Target, a bacterial response regulatory domain-containing protein: MRATPLAGVRILLVDDDELVRDSLQEFFVECGAVVVAAASARAGLKAFTQAPPDVLVSDLRMPPGEDGFWLIAAVRALRPEQGGEVPAVAVTGDVIAASQAMAAGFHAVHGKPPRLPDLAALVARLAGVA

Starting binder, an antibody Fv: VH: EVQLLESGGRLVQPGGSLTLSCAASGFTFSSYYMSWLRQAPGKGLEWVSGINGGTGTTYYAASVKGRFTISRDNSKNTLYLQMNSLTADDTAVYYCAKAKGGQIPVLGFDYWGQGTLVTVSS VL: DIQMTQSPSTLSASVGDRVNITCRASQSVYEFLAWYQQKPGKAPKFLMYKGDILGTGVPSRFSGSGSGTEFTLTISSLQPDDFATYYCQHGLYNPTTFGQGTKVEIK

Predicted complex (target, then binder):
Amino acid sequence: MRATPLAGVRILLVDDDELVRDSLQEFFVECGAVVVAAASARAGLKAFTQAPPDVLVSDLRMPPGEDGFWLIAAVRALRPEQGGEVPAVAVTGDVIAASQAMAAGFHAVHGKPPRLPDLAALVARLAGVA
Amino acid sequence: EVQLLESGGRLVQPGGSLTLSCAASGFTFSSYYMSWLRQAPGKGLEWVSGINGGTGTTYYAASVKGRFTISRDNSKNTLYLQMNSLTADDTAVYYCAKAKGGQIPVLGFDYWGQGTLVTVSS
Amino acid sequence: DIQMTQSPSTLSASVGDRVNITCRASQSVYEFLAWYQQKPGKAPKFLMYKGDILGTGVPSRFSGSGSGTEFTLTISSLQPDDFATYYCQHGLYNPTTFGQGTKVEIK
């Protein structure tokens, strides 16, 4: 019987690609996480303010409109008690954007397609359960 | 009311070292991103360094990285800037500033100290 | 890094004039722009954030507009207390950067 490395970890997953979003949600749930998924940066922020997660996992590129850079900036504008300090992982195929993501307030950057065991381990470390 | 008071600015020789302090009051110091900014005589504003309140993650401008170290002591409500290998380009008034509402200065700096002058000259 | 460019660098105006100061970012900063007022020998004063939201105690003659790469600070009727240097600043990510300043002088 395998451990559930994300048992009880609340994840907000933001990605505009339905296949990627559904695949990652299924994976995190299999790891024991509680997942809320959003298809846009604005929907992500709305979900964030309703129920701040333990970890934010967000795509950087989400056309049209606001993207992951907008989302992390909006989250970091929040007070600490509103979840403004939340650990955040950027998931991106854009290598050039990786350094900008760290500068914008993401704690880590994970490439696309994600290596799922590595991503789960990263989320567990950021959530303080590993 | 929020108050920030810088101290420690003085004349130093090139290559020298100096530590600046900023005493903070009137807010929950440990919860906010704090920053040092500077303004050379007759010049504009330049961000130097920042430190978040949560994890204590530090950030530096390229011009000071490796020479300056920002730190905070949350038990004393005090922000510090250790400055090493000073050059004439570091001559400025140094300001302590508190970010508004966030962990990174995304909404800018809503409170500033009065500044402390650092002069680097032979 | 995002570069912030203000225009004009210097502006001469009379009391009662309408004043516009423009700030342009080298890439989109969305709404995450702040404005500061600074008088000689004084620390900067927080004037405005998110492009158009006034800081505490800032008079309503100050207003802001714009998003993305171009922002405008407007003083609807210039008062003697408004002669100062104005700076814009983006907060989107580190390094946060300031415009070079716009000095508003008596005509």

Binder residues are marked HC (heavy chain) or LC (light chain), and unmarked residues belong to the target. Numbering is sequential along each chain. None of these binders has been made or assayed, so all structures and binding effects are predictions.

The site centres on a helical surface formed by F69, W70, A73, A74, R76 and A77, with A103 and A104 on another helix and D67, G84 and E85 in loops. In the starting design, CDR-H3 covers A73, R76 and A77 and reaches E85. CDR-L1 gathers around W70, and CDR-L3 rests on A103 and A104.

## Step 1: LC Y30W

LC Y30W enlarges a CDR-L1 tyrosine that hydrogen bonds to D67 and lies against F69 and W70. As long as it is included, the binder is predicted to underperform the starting design. The tryptophan keeps the D67 bond and the W70 contact and reaches G65 and E66, but leaves F69. The loop contacts probably do not make up for the lost aromatic packing, and the tyrosine stays.

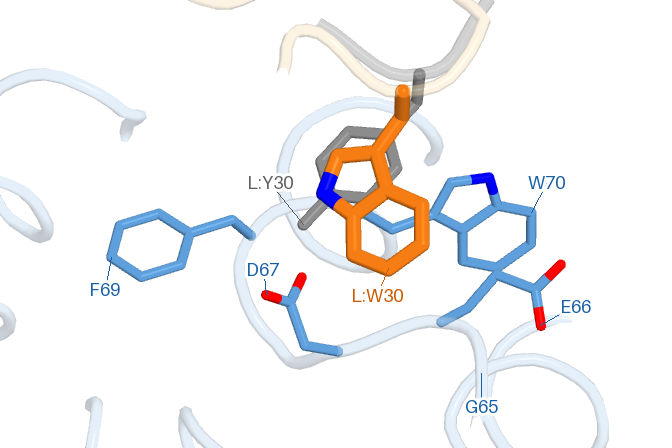
LC Y30W beside G65, E66, D67, F69 and W70, with the old side chain gray, the new one orange and target residues blue. Throughout, dashed lines are the polar contacts of just the one model drawn; only those that persist from model to model count as bonds in the text.

## Step 2: LC Y93R

LC Y93R replaces the CDR-L3 tyrosine that rests on A103 and A104. Carrying it, the binder is expected to attach about as firmly as the starting design. Arginine meets the same two alanines, which suggests that its aliphatic stem can stand in for the ring. The mutation is not adopted at this step.

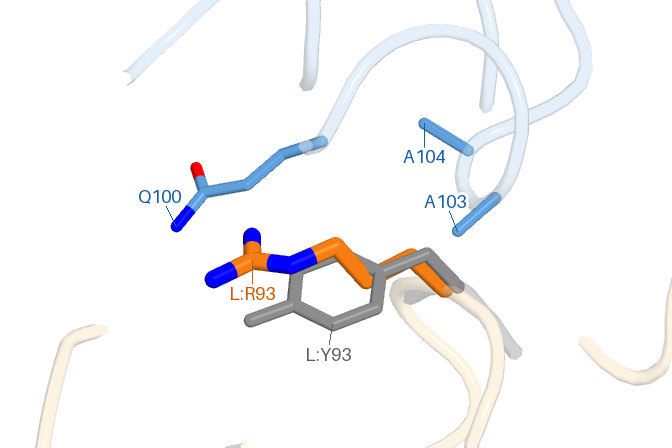
LC Y93R with Q100, A103 and A104.

## Step 3: HC G102E

HC G102E adds an acidic side chain to a CDR-H3 glycine that only grazes R76, A77 and L78. The modelled complex is less tight than that of the starting design, so the glycine stays. The glutamate lies against P80 and E85. Elsewhere, HC I104 gains A104, LC Y30 trades F69 for E66, and HC Q103 loses its backbone hydrogen bond with R76. Repulsion from E85 and reduced loop flexibility are both plausible causes.

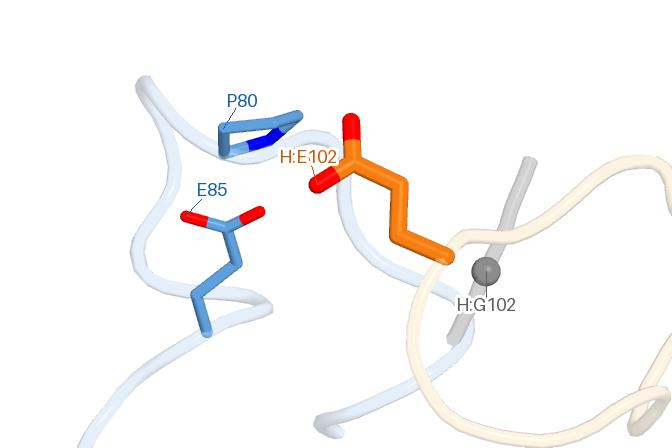
HC G102E with P80 and E85, the old binder overlaid on the new pose.

## Step 4: HC G101S

HC G101S alters the neighbouring glycine, which lightly brushes A77. With this mutation included, the binder is predicted to outbind the starting design, and it becomes the best design so far. The serine itself only skims R76. However, HC Q103 exchanges its backbone bond with R76 for a hydrogen bond to H107, HC I104 gains A104, and HC V106 gains R76. The benefit appears indirect, with a small side chain settling CDR-H3 into a better fit.

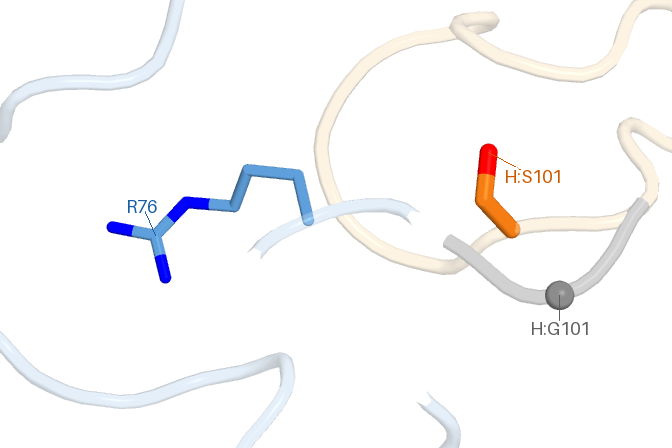
HC G101S with R76.

## Step 5: LC F32I

LC F32I removes a CDR-L1 ring that sits against W70, A73 and A74. Carrying it, the binder is expected to attach far less firmly than the best design so far, and it is dropped. No reliable bound arrangement emerges, so new contacts cannot be assigned. A branched side chain may be unable to cover this alanine-rich surface as a flat ring does.

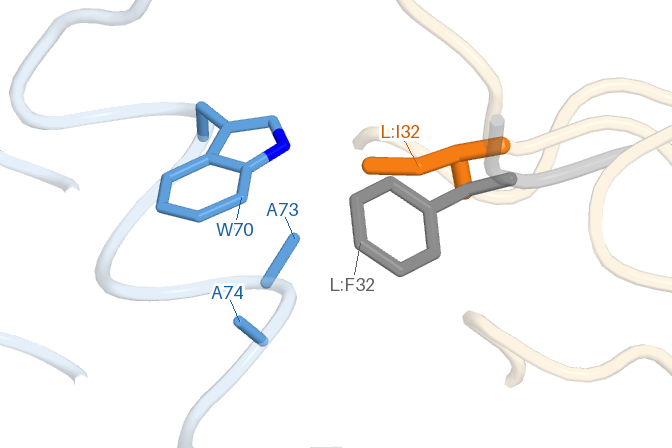
LC F32I with W70, A73 and A74.

## Step 6: HC I104A

HC I104A shortens a CDR-H3 residue that touches R76 and A104. The computed complex is less tight than that of the best design so far, so the isoleucine stays. Alanine scarcely reaches R76, HC Q103 loses its bond to H107, and HC V106 loses R76. The larger side chain probably supports the surrounding loop as well as supplying its own contacts.

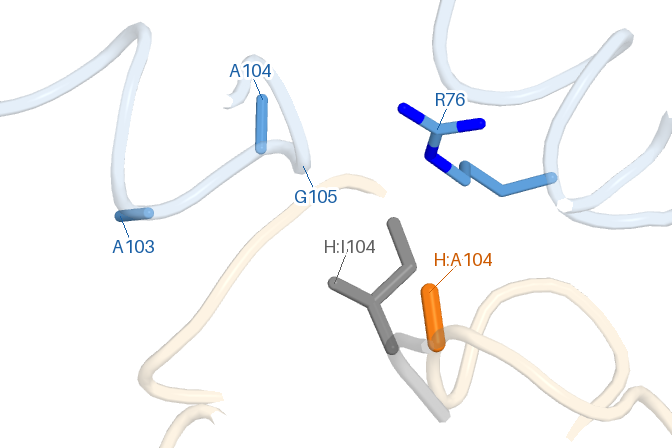
HC I104A with target residues R76, A103, A104 and G105.

## Step 7: HC S31A

HC S31A removes a hydroxyl from a CDR-H1 residue in marginal contact with E85. With it included, the binder is predicted to track the best design so far closely. Alanine makes the same faint contact, suggesting that the hydroxyl contributes little. The serine is retained.

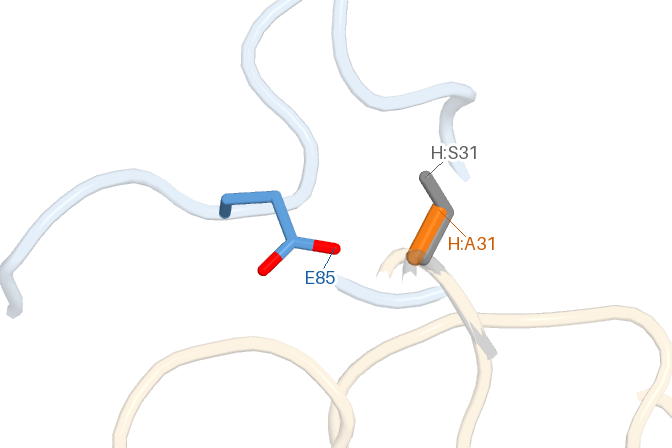
HC S31A with E85.

## Step 8: LC Y93R

LC Y93R again replaces the tyrosine on A103 and A104, now alongside HC G101S. Carrying it, the binder is expected to attach more firmly than the best design so far, and the mutation is kept. Arginine holds both alanines and also extends to Q100. That reach may help, and the contrast with step 2 suggests that a mutation's value can depend on the rest of the binder.

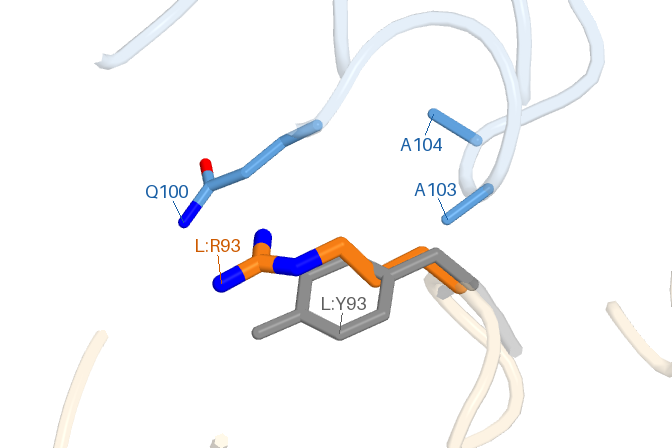
LC Y93R with Q100, A103 and A104.

## Step 9: HC Q103E

HC Q103E puts a charge on a CDR-H3 residue that lies against R76 and E85 and hydrogen bonds to E85 and H107. The modelled complex is about as tight as that of the best design so far. Glutamate keeps the packing and the H107 bond, but loses the bond to E85 and brings a like charge near it. Attraction to R76 may offset that cost. The glutamine stays.

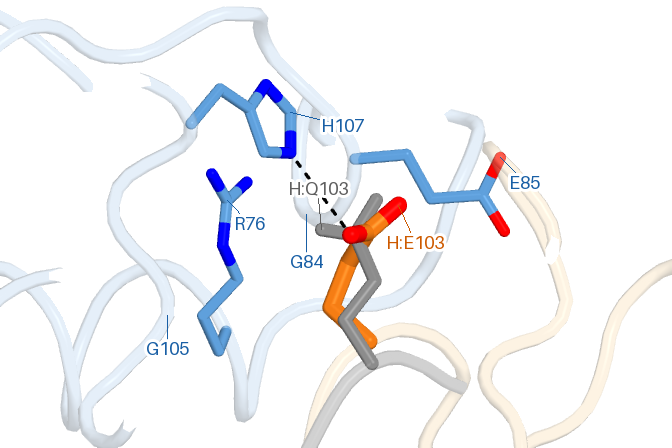
HC Q103E with R76, G84, E85, G105 and H107.

## Step 10: HC V106T

HC V106T swaps a methyl for a hydroxyl where CDR-H3 presses on A73, R76 and A77. As long as it is included, the binder is predicted to underperform the best design so far. Threonine keeps the alanines but loses R76, while LC Y30 trades F69 for E66. A polar group is probably costly to bury against this nonpolar patch, and the valine is retained.

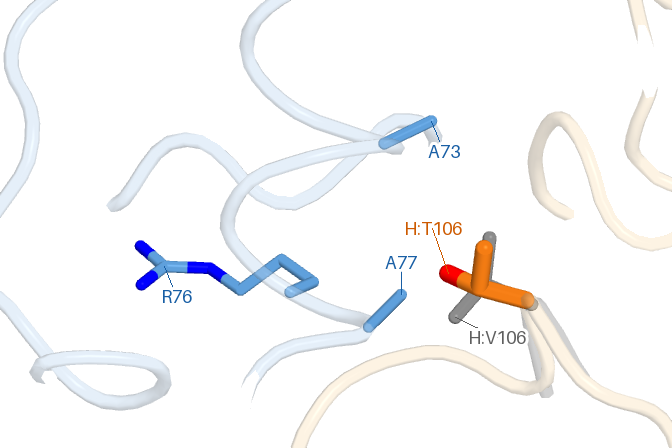
HC V106T with A73, R76 and A77.

## Step 11: LC L92I

LC L92I moves the branch point of a CDR-L3 side chain that grazes F69, A73 and A104. Carrying it, the binder is expected to attach more firmly than the best design so far, and the mutation is kept. Isoleucine only brushes A73 and A104, and LC R93 loses Q100, so that contact seems dispensable. The contacts do not explain the gain.

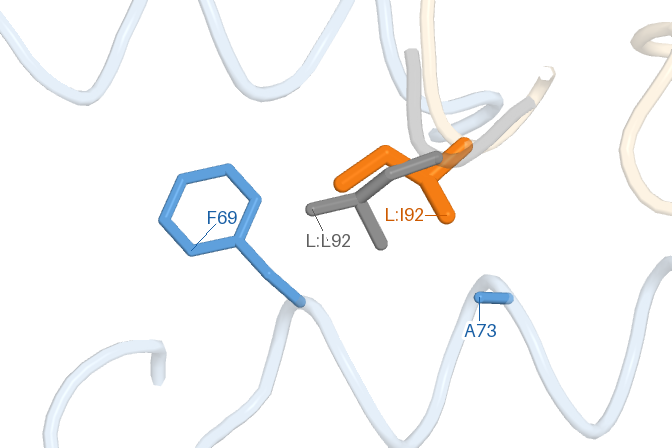
LC L92I with F69 and A73.

## Step 12: HC S101Q

HC S101Q lengthens the CDR-H3 serine that skims R76. The computed complex is far less tight than that of the best design so far, and the mutation is dropped. Glutamine reaches R79, but HC Q103 loses both its R76 packing and its H107 bond. The longer side chain likely disturbs the loop arrangement that serine allows.

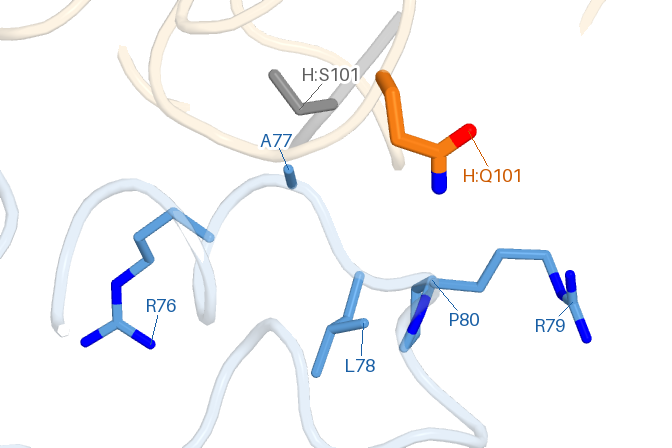
HC S101Q with R76, A77, L78, R79 and P80.

## Step 13: LC E31H

LC E31H replaces the CDR-L1 glutamate that hydrogen bonds to W70. With it included, the binder is predicted to fall far short of the best design so far. The binder shifts on the target, histidine meets R2, and HC Q103 loses its E85 packing and H107 bond. The carboxylate, a good acceptor for the indole NH of W70, may help set the overall orientation, and it is retained.

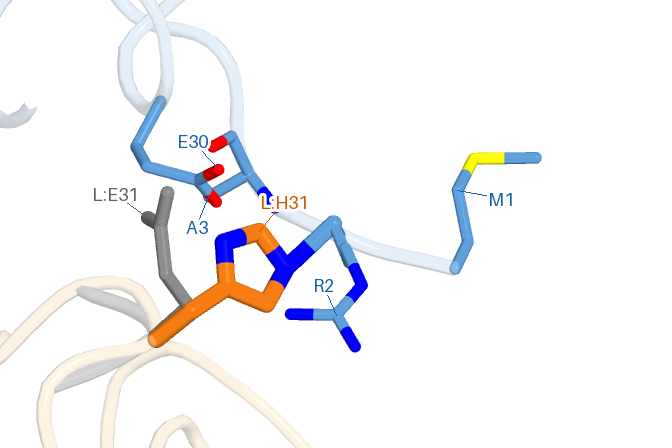
LC E31H with target residues M1, R2, A3 and E30, the old binder overlaid on the new pose.

## Step 14: HC S101E

HC S101E places an acid where serine lightly touches R76. Carrying it, the binder is expected to attach less firmly than the best design so far, so the serine stays. Glutamate rests on A77 without pairing with R76. LC R93 regains Q100, but HC Q103 loses its H107 bond and HC I104 loses A104. As with glutamine, excess length is the likely problem.

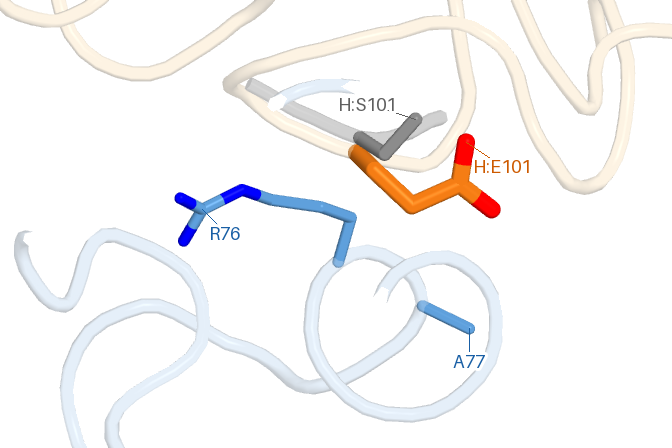
HC S101E with R76 and A77.

## The resulting design

The best design overall combines HC G101S, LC Y93R and LC L92I: VH: EVQLLESGGRLVQPGGSLTLSCAASGFTFSSYYMSWLRQAPGKGLEWVSGINGGTGTTYYAASVKGRFTISRDNSKNTLYLQMNSLTADDTAVYYCAKAKSGQIPVLGFDYWGQGTLVTVSS VL: DIQMTQSPSTLSASVGDRVNITCRASQSVYEFLAWYQQKPGKAPKFLMYKGDILGTGVPSRFSGSGSGTEFTLTISSLQPDDFATYYCQHGIRNPTTFGQGTKVEIK

It is predicted to bind far better than the starting design. Its interface is modelled with confidence and includes a backbone hydrogen bond between LC N94 and A103.

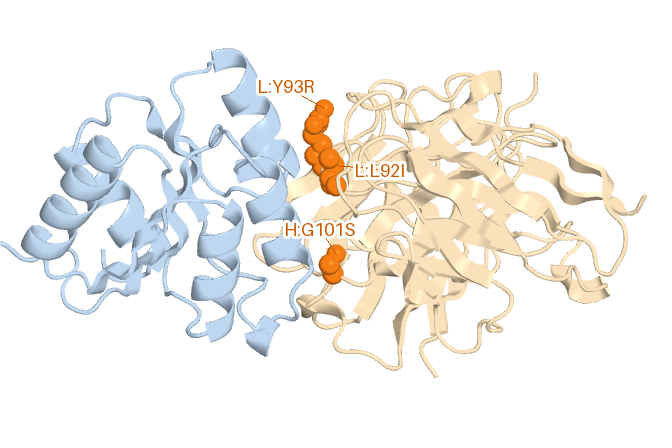
The whole final complex, with the target pale blue, the binder pale orange and side chains that differ from the start as orange spheres.

The predictions favor nonpolar cover for the alanine-rich helices: a ring at LC 32 over A73 and A74, and branched aliphatic side chains at HC 104, 106 and 107 around R76 and A77, although HC 107 is not varied here. Around this core, they favor hydrogen bonds from LC Y30 to D67, LC E31 to W70, and glutamine or glutamate at HC 103 to H107. Serine is preferred at HC 101 and, in its presence, arginine at LC 93 and isoleucine at LC 92.

They disfavor long side chains at HC 101, an acid at HC 102, a shortened HC 104 and a polar HC 106. In CDR-L1, the changes to avoid are tryptophan at LC 30, histidine at LC 31 and isoleucine in place of the ring at LC 32.